# Side-chain swaps in a minibinder against a DUF4404 protein

The target is a DUF4404 domain-containing protein from unclassified Elusimicrobiota, possibly one domain of it. The site is largely helical, with aromatic and aliphatic side chains flanked by charged ones.

Target sequence: MINETLSKIEAAIAKVKSGNSREKEELVSLLNKLKTELAALPASRLDDAKSIGYFTEAAAHEATRENSSVQLRNLSVSGISYSVKGFEATHPQLVSVVNEICMILARMGI

Starting binder, 63 residues: MEEFEGLSPEQREILREKMKLVEELIERYADGFEELSPEFRRIIYRRLVKYLREELLAEAEQQ

The predicted pose of the binder on its target:
Amino acid sequence: MINETLSKIEAAIAKVKSGNSREKEELVSLLNKLKTELAALPASRLDDAKSIGYFTEAAAHEATRENSSVQLRNLSVSGISYSVKGFEATHPQLVSVVNEICMILARMGI
Amino acid sequence: MEEFEGLSPEQREILREKMKLVEELIERYADGFEELSPEFRRIIYRRLVKYLREELLAEAEQQ
Repeated sequence: MINETLSKIEAAIAKVKSGNSREKEELVSLLNKLKTELAALPASRLDDAKSIGYFTEAAAHEATRENSSVQLRNLSVSGISYSVKGFEATHPQLVSVVNEICMILARMGI
Repeated sequence: MEEFEGLSPEQREILREKMKLVEELIERYADGFEELSPEFRRIIYRRLVKYLREELLAEAEQQ
């Protein structure tokens, strides 16, 4: 199940890498860091990891597709942020990476 | 039922509208989630609806 989540992050990276902007390069770097942080999570946090992967793929797809929906992108980004609530004390690096990803994804398509 | 607890009639209507966005998000990305169990789809739905409910309640307290 964690392997499926990592595959979703890899799919998001692939969609972002098809673009050739500095912003997309920064996002790819952050998504690779996210993969590392998610792989280190204990099994008891698997549902949170799956939620992060699901919303990250959805947000990356909405940020890169034609005729994107600002509402769906913002909802997906909120989903990522909400999925890491409660990690601030125990996994501050995960929260930091997620916050940076959310800021970039919210700006894309504007 | 639990998602509507503590909400005014106006807030419930707003939440219902936002819940349609949640359903659209899940439906749009269903192809990427063929492996997803019905249980995981329910977790995603509840997580977003809970977030949206908490946002509405927080806005009301600022008024």

All structures and binding changes here are computed by a model, not measured. Target residues are always marked "target"; the others belong to the binder.

## Round 1: I43->R/R47->F

Problem. In helix 3, I43 grazes target D47, while R47 salt-bridges target D48, hydrogen-bonds to target S51 and touches target Y82. Does I43->R/R47->F make the binder stick better?

Solution. Yes, predicted binding improves, and both swaps are kept. F47 rests on target S78 and Y82, and R43 grazes the latter. Aromatic packing may offset the lost salt bridge, but neither swap is tested alone.

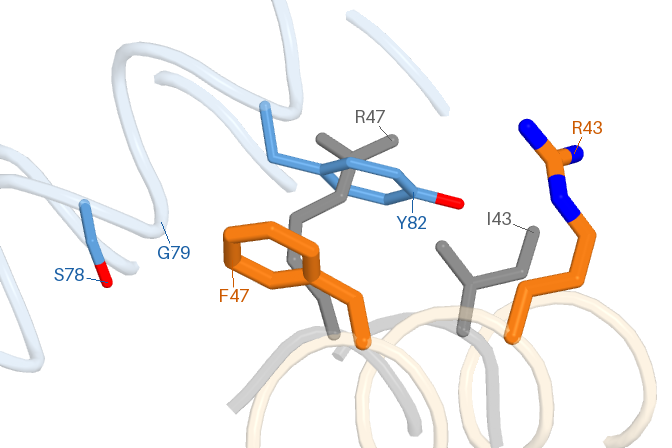
R47->F/I43->R near target S78 and Y82, the old binder overlaid on the new pose, with old side chains gray, new ones orange and target residues blue. These views use one predicted model apiece and draw its polar contacts as dashes; a bond that most other predictions lack is treated as absent in the text.

## Round 2: V22->F/L25->Y/L48->I

Problem. In helix 1, V22 brushes target L75 and L25 lies against it; L48 in helix 3 meets target F55 and L75. Would you expect these swaps to destabilise the complex?

Solution. Yes, it is likely much destabilised. No reliable pose emerges; perhaps two new rings crowd this hydrophobic patch.

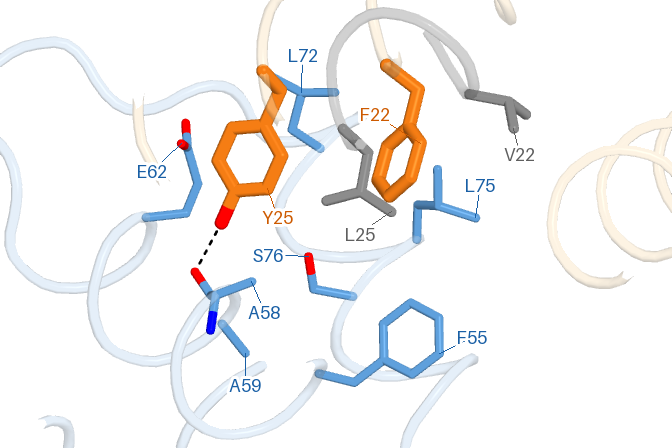
L25->Y/V22->F near target F55, L72 and L75.

## Round 3: M19->R/Y51->A

Problem. M19 in helix 1 makes no lasting contact, while Y51 in helix 3 covers target L75 and S78. Is binding better or worse after M19->R/Y51->A?

Solution. Worse, by prediction. Neither new residue steadily touches the target, although V22 now meets target L75. Losing the tyrosine's broad surface is the likelier cause.

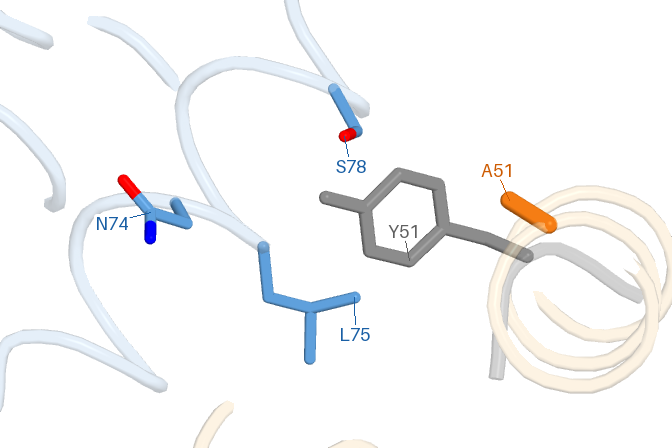
Y51->A near target N74, L75 and S78.

## Round 4: L25->V/R43->L/L48->F

Problem. L25 touches target L75, R43 skims target Y82, and L48 meets target F55 and L75. Does this variant hold on any differently?

Solution. Yes, it is predicted to lose much of its hold, with no dependable pose. Shorter valine and bulkier phenylalanine may fit the leucine positions poorly.

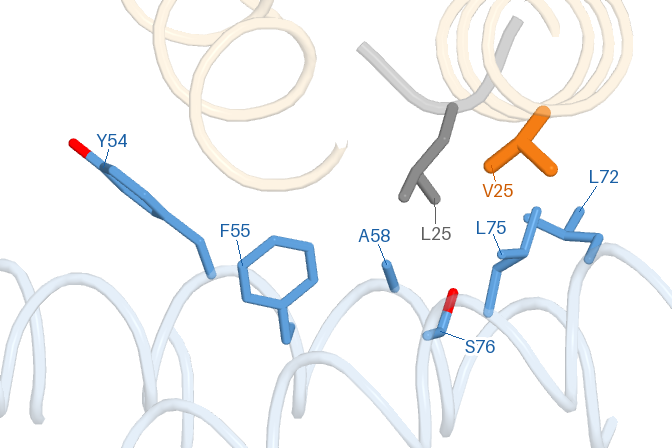
L25->V near target F55, L72 and L75.

## Round 5: L36->F/F40->R/L52->Y

Problem. Loop residue L36 touches target K50. In helix 3, F40 meets target D47 and S51, and L52 meets target L75. Is this variant an upgrade or a downgrade?

Solution. A predicted upgrade, and the best design so far. F36 spans target K50, S51 and Y54, and Y52 stays on target L75. R40 still touches target D47, salt-bridges target D48 and hydrogen-bonds to target S51. A positive charge plausibly suits that acidic pair, though the three swaps cannot be separated.

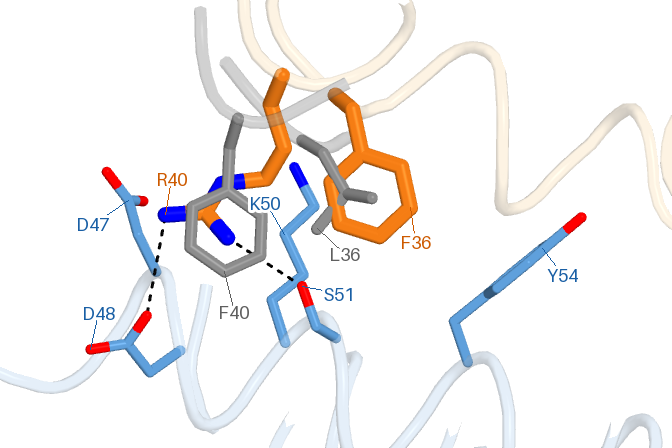
F40->R/L36->F near target D47, D48, K50, S51 and Y54.

## Round 6: F47->W/Y52->W

Problem. F47 rests on target S78 and Y82, and Y52 on target L75. Do two tryptophans make the binder stick better?

Solution. No, predicted binding stays roughly where it was, and neither is kept. W47 reaches target F55, Y82 and S83, and W52 adds target Q71. Y51 also gains target N74, and E54 hydrogen-bonds to target Y82. The added contacts do not explain the flat result.

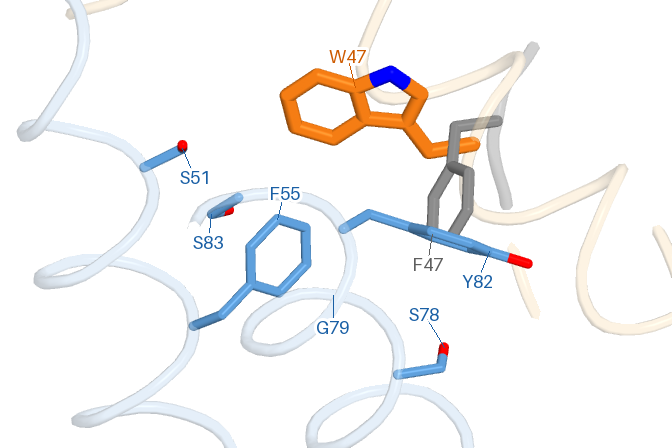
F47->W near target F55, Y82 and S83.

## Round 7: L21->A/L25->F

Problem. In helix 1, L21 lies against target Q71 and L72, and L25 against target L72 and L75. Would L21->A/L25->F destabilise the complex?

Solution. Yes, that is the prediction. F25 adds target Y54, F55, A58 and S76, but A21 hardly reaches the surface, and R40 loses its packing against target D47. Alanine may leave a gap, or the ring may shift the binder.

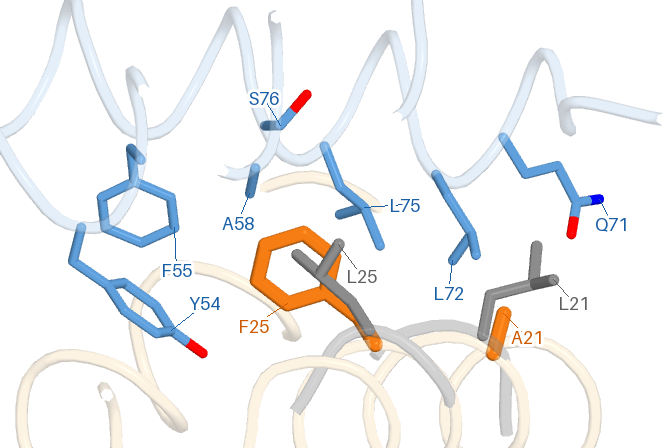
L25->F/L21->A near target F55, Q71, L72 and L75.

## Round 8: Y29->F/F36->Y/L48->I

Problem. Loop residue Y29 touches target A58 and hydrogen-bonds to target H61 and E62, with a backbone hydrogen bond to target Y54. F36 spans target K50, S51 and Y54; L48 meets target F55 and L75. Is binding better or worse after these swaps?

Solution. Far worse, the model suggests, with no trustworthy pose. Removing Y29's hydroxyl probably costs hydrogen bonds, and I48, shared with round 2, may also fit poorly.

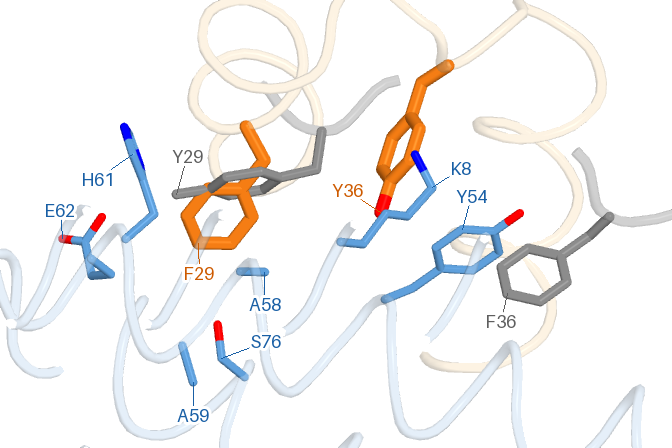
Y29->F/F36->Y near target Y54, H61 and E62.

## Round 9: L21->I/I26->M

Problem. L21 contacts target Q71 and L72, while I26, also in helix 1, grazes target Y54. With L21->I/I26->M, does the binder hold on differently?

Solution. Yes, its predicted hold weakens. I21 keeps only target Q71, M26 still just grazes target Y54, and V22 gains target L75. As in round 7, reduced packing against target L72 may matter.

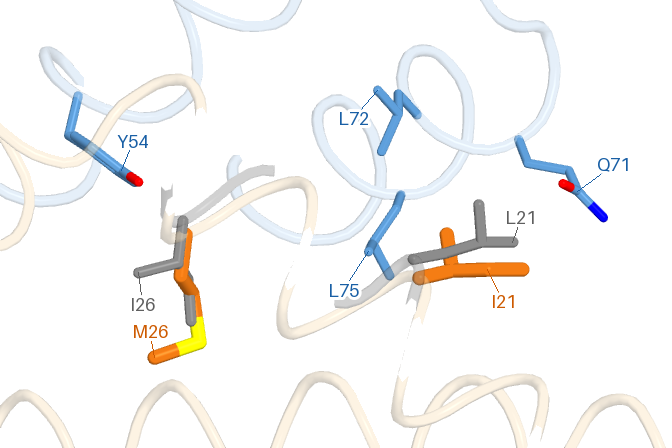
L21->I/I26->M near target Y54, Q71 and L72.

## Round 10: L21->G/F36->L/Y51->A

Problem. L21 touches target Q71 and L72, F36 spans target K50, S51 and Y54, and Y51 covers target L75 and S78. Is this variant an upgrade or a downgrade?

Solution. A large predicted downgrade. G21 makes only glancing contacts, L36 keeps just target K50, and A51 has no steady partner. Backbone hydrogen bonds from Y29 to target Y54 and from E35 to target K50 also vanish. The losses probably add up.

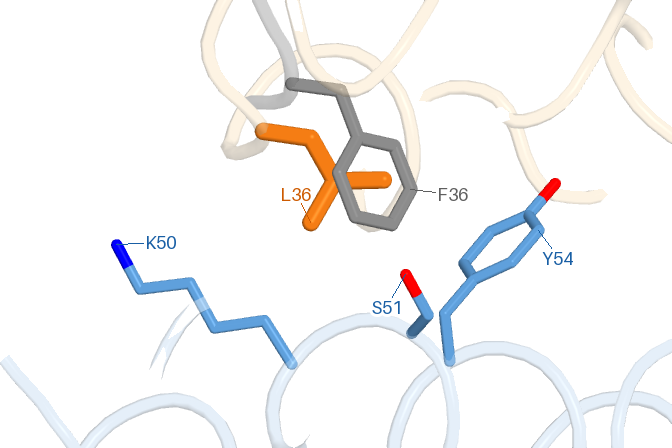
F36->L near target K50, S51 and Y54.

## Round 11: F36->P/F47->H/Y52->F

Problem. F36 lies across target K50, S51 and Y54, F47 on target S78 and Y82, and Y52 on target L75. Do these swaps make the binder stick better?

Solution. No, predicted binding is far worse. Without a reliable pose, contacts cannot say why, though proline removes an aromatic surface and may distort the loop.

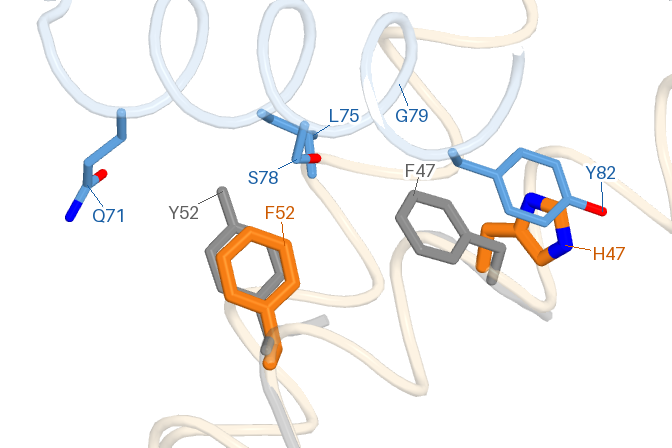
F47->H/Y52->F overlaid on the earlier design's pose, near target L75, S78 and Y82.

## Round 12: I26->V/Y51->L

Problem. I26 brushes target Y54, and Y51 covers target L75 and S78. Would you expect I26->V/Y51->L to destabilise the complex?

Solution. Yes, the modelled complex is less stable. V26 still brushes target Y54, but L51 only skims target S78, which F47 no longer packs against. Together with round 3, this suggests that position 51 needs tyrosine's reach.

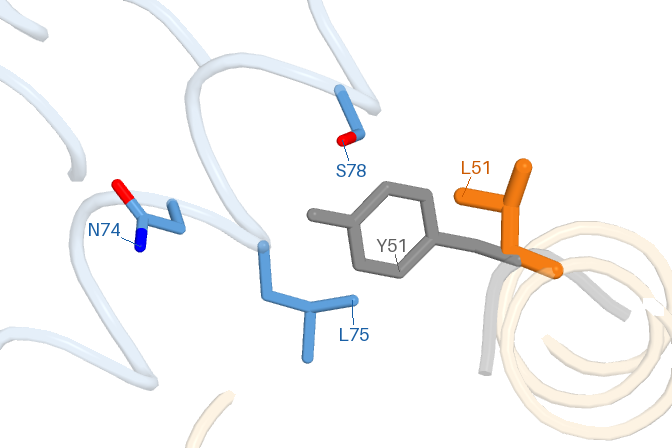
Y51->L near target N74, L75 and S78.

## Round 13: L25->G/F36->V/R40->H

Problem. L25 meets target L72 and L75, F36 spans target K50, S51 and Y54, and R40 engages target D47, D48 and S51. Would this variant bind better or worse?

Solution. Far worse, by prediction, and its placement is uncertain. Glycine and valine probably surrender packing, while mostly neutral histidine is a poor salt-bridge partner.

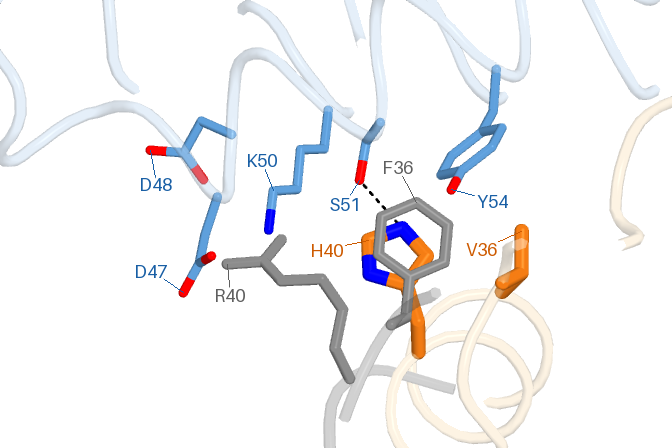
R40->H/F36->V near target D48, K50 and Y54.

## Round 14: F33->R/F36->I/R40->A

Problem. F33 in helix 2 and F36 both lean on target Y54, while R40 salt-bridges target D48. Does the binder's hold change with these swaps?

Solution. Yes, the predicted hold drops sharply, leaving no convincing pose. Losing two rings and the salt bridge together plausibly unseats this end of the interface.

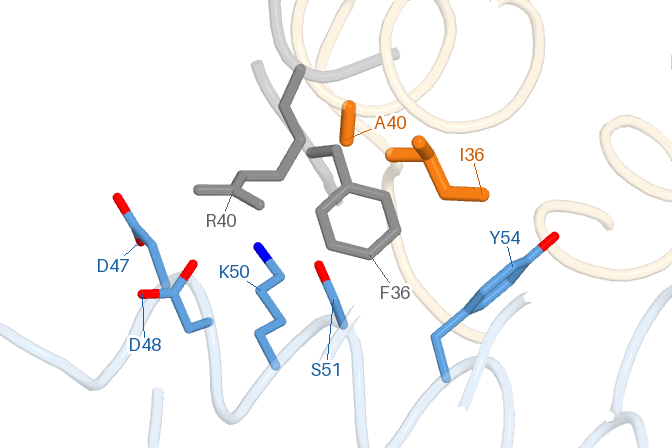
R40->A/F36->I overlaid on the earlier design's pose, near target D48, K50 and Y54.

## Round 15: L25->P/R40->G

Problem. L25 rests against target L72 and L75, and R40 engages target D47, D48 and S51. Is L25->P/R40->G an upgrade or a downgrade?

Solution. A steep predicted downgrade, with no settled pose. Proline and glycine both disfavor helices, so the fold may suffer along with the contacts.

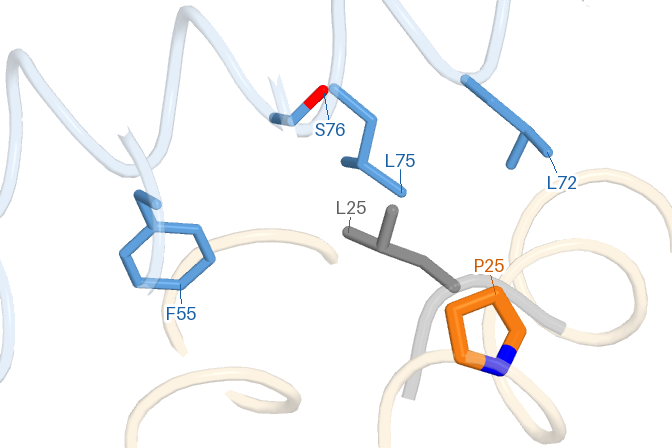
L25->P overlaid on the earlier design's pose, near target L72 and L75.

## Round 16: I26->L/F47->R

Problem. I26 grazes target Y54, and F47 rests on target S78 and Y82. Does I26->L/F47->R make the binder stick better?

Solution. Yes, predicted binding improves, and both swaps are kept. L26 packs against target Y54, and R47 retains target Y82. V22 gains target L75, and R40 adds a salt bridge to target D47. Leucine's shape may reach the tyrosine better than isoleucine, methionine or valine, though its effect is not isolated. Arginine's return also cautions against crediting round 1 to F47.

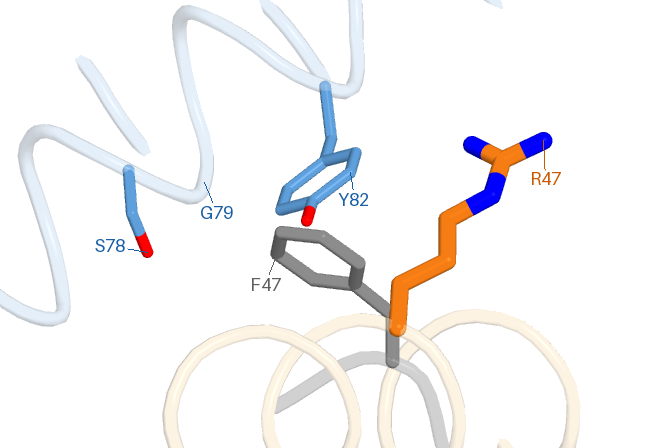
F47->R near target S78, G79 and Y82.

## What this target wants

The best design overall comes from round 16. It carries I26->L/L36->F/F40->R/I43->R/L52->Y and is predicted to bind far better than the start.

Final sequence: MEEFEGLSPEQREILREKMKLVEELLERYADGFEEFSPERRRRIYRRLVKYYREELLAEAEQQ

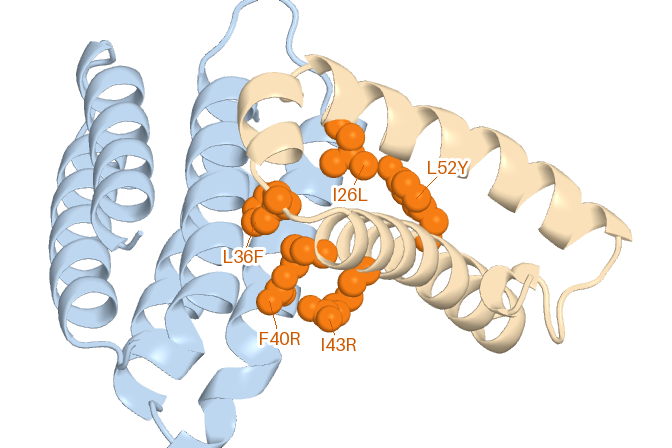
The final complex, target pale blue and binder pale orange, with side chains that differ from the start as orange spheres.

The predictions favor leucines at binder positions 21, 25 and 48 against the patch formed by target F55, Q71, L72 and L75, with Y51 covering target L75 and S78. Around target Y54 they favor L26, F33 and F36. Polar anchors flank this packing: Y29 hydrogen-bonds to target H61 and E62, and R40 pairs with target D47 and D48. Positions 47 and 52 appear more tolerant, accepting several large side chains.

Every round combines swaps, so these preferences are inferences. The predictions disfavor reshaping the three leucines, shrinking F36 or Y51, removing R40's charge or Y29's hydroxyl, and placing glycine or proline in the contacting helices.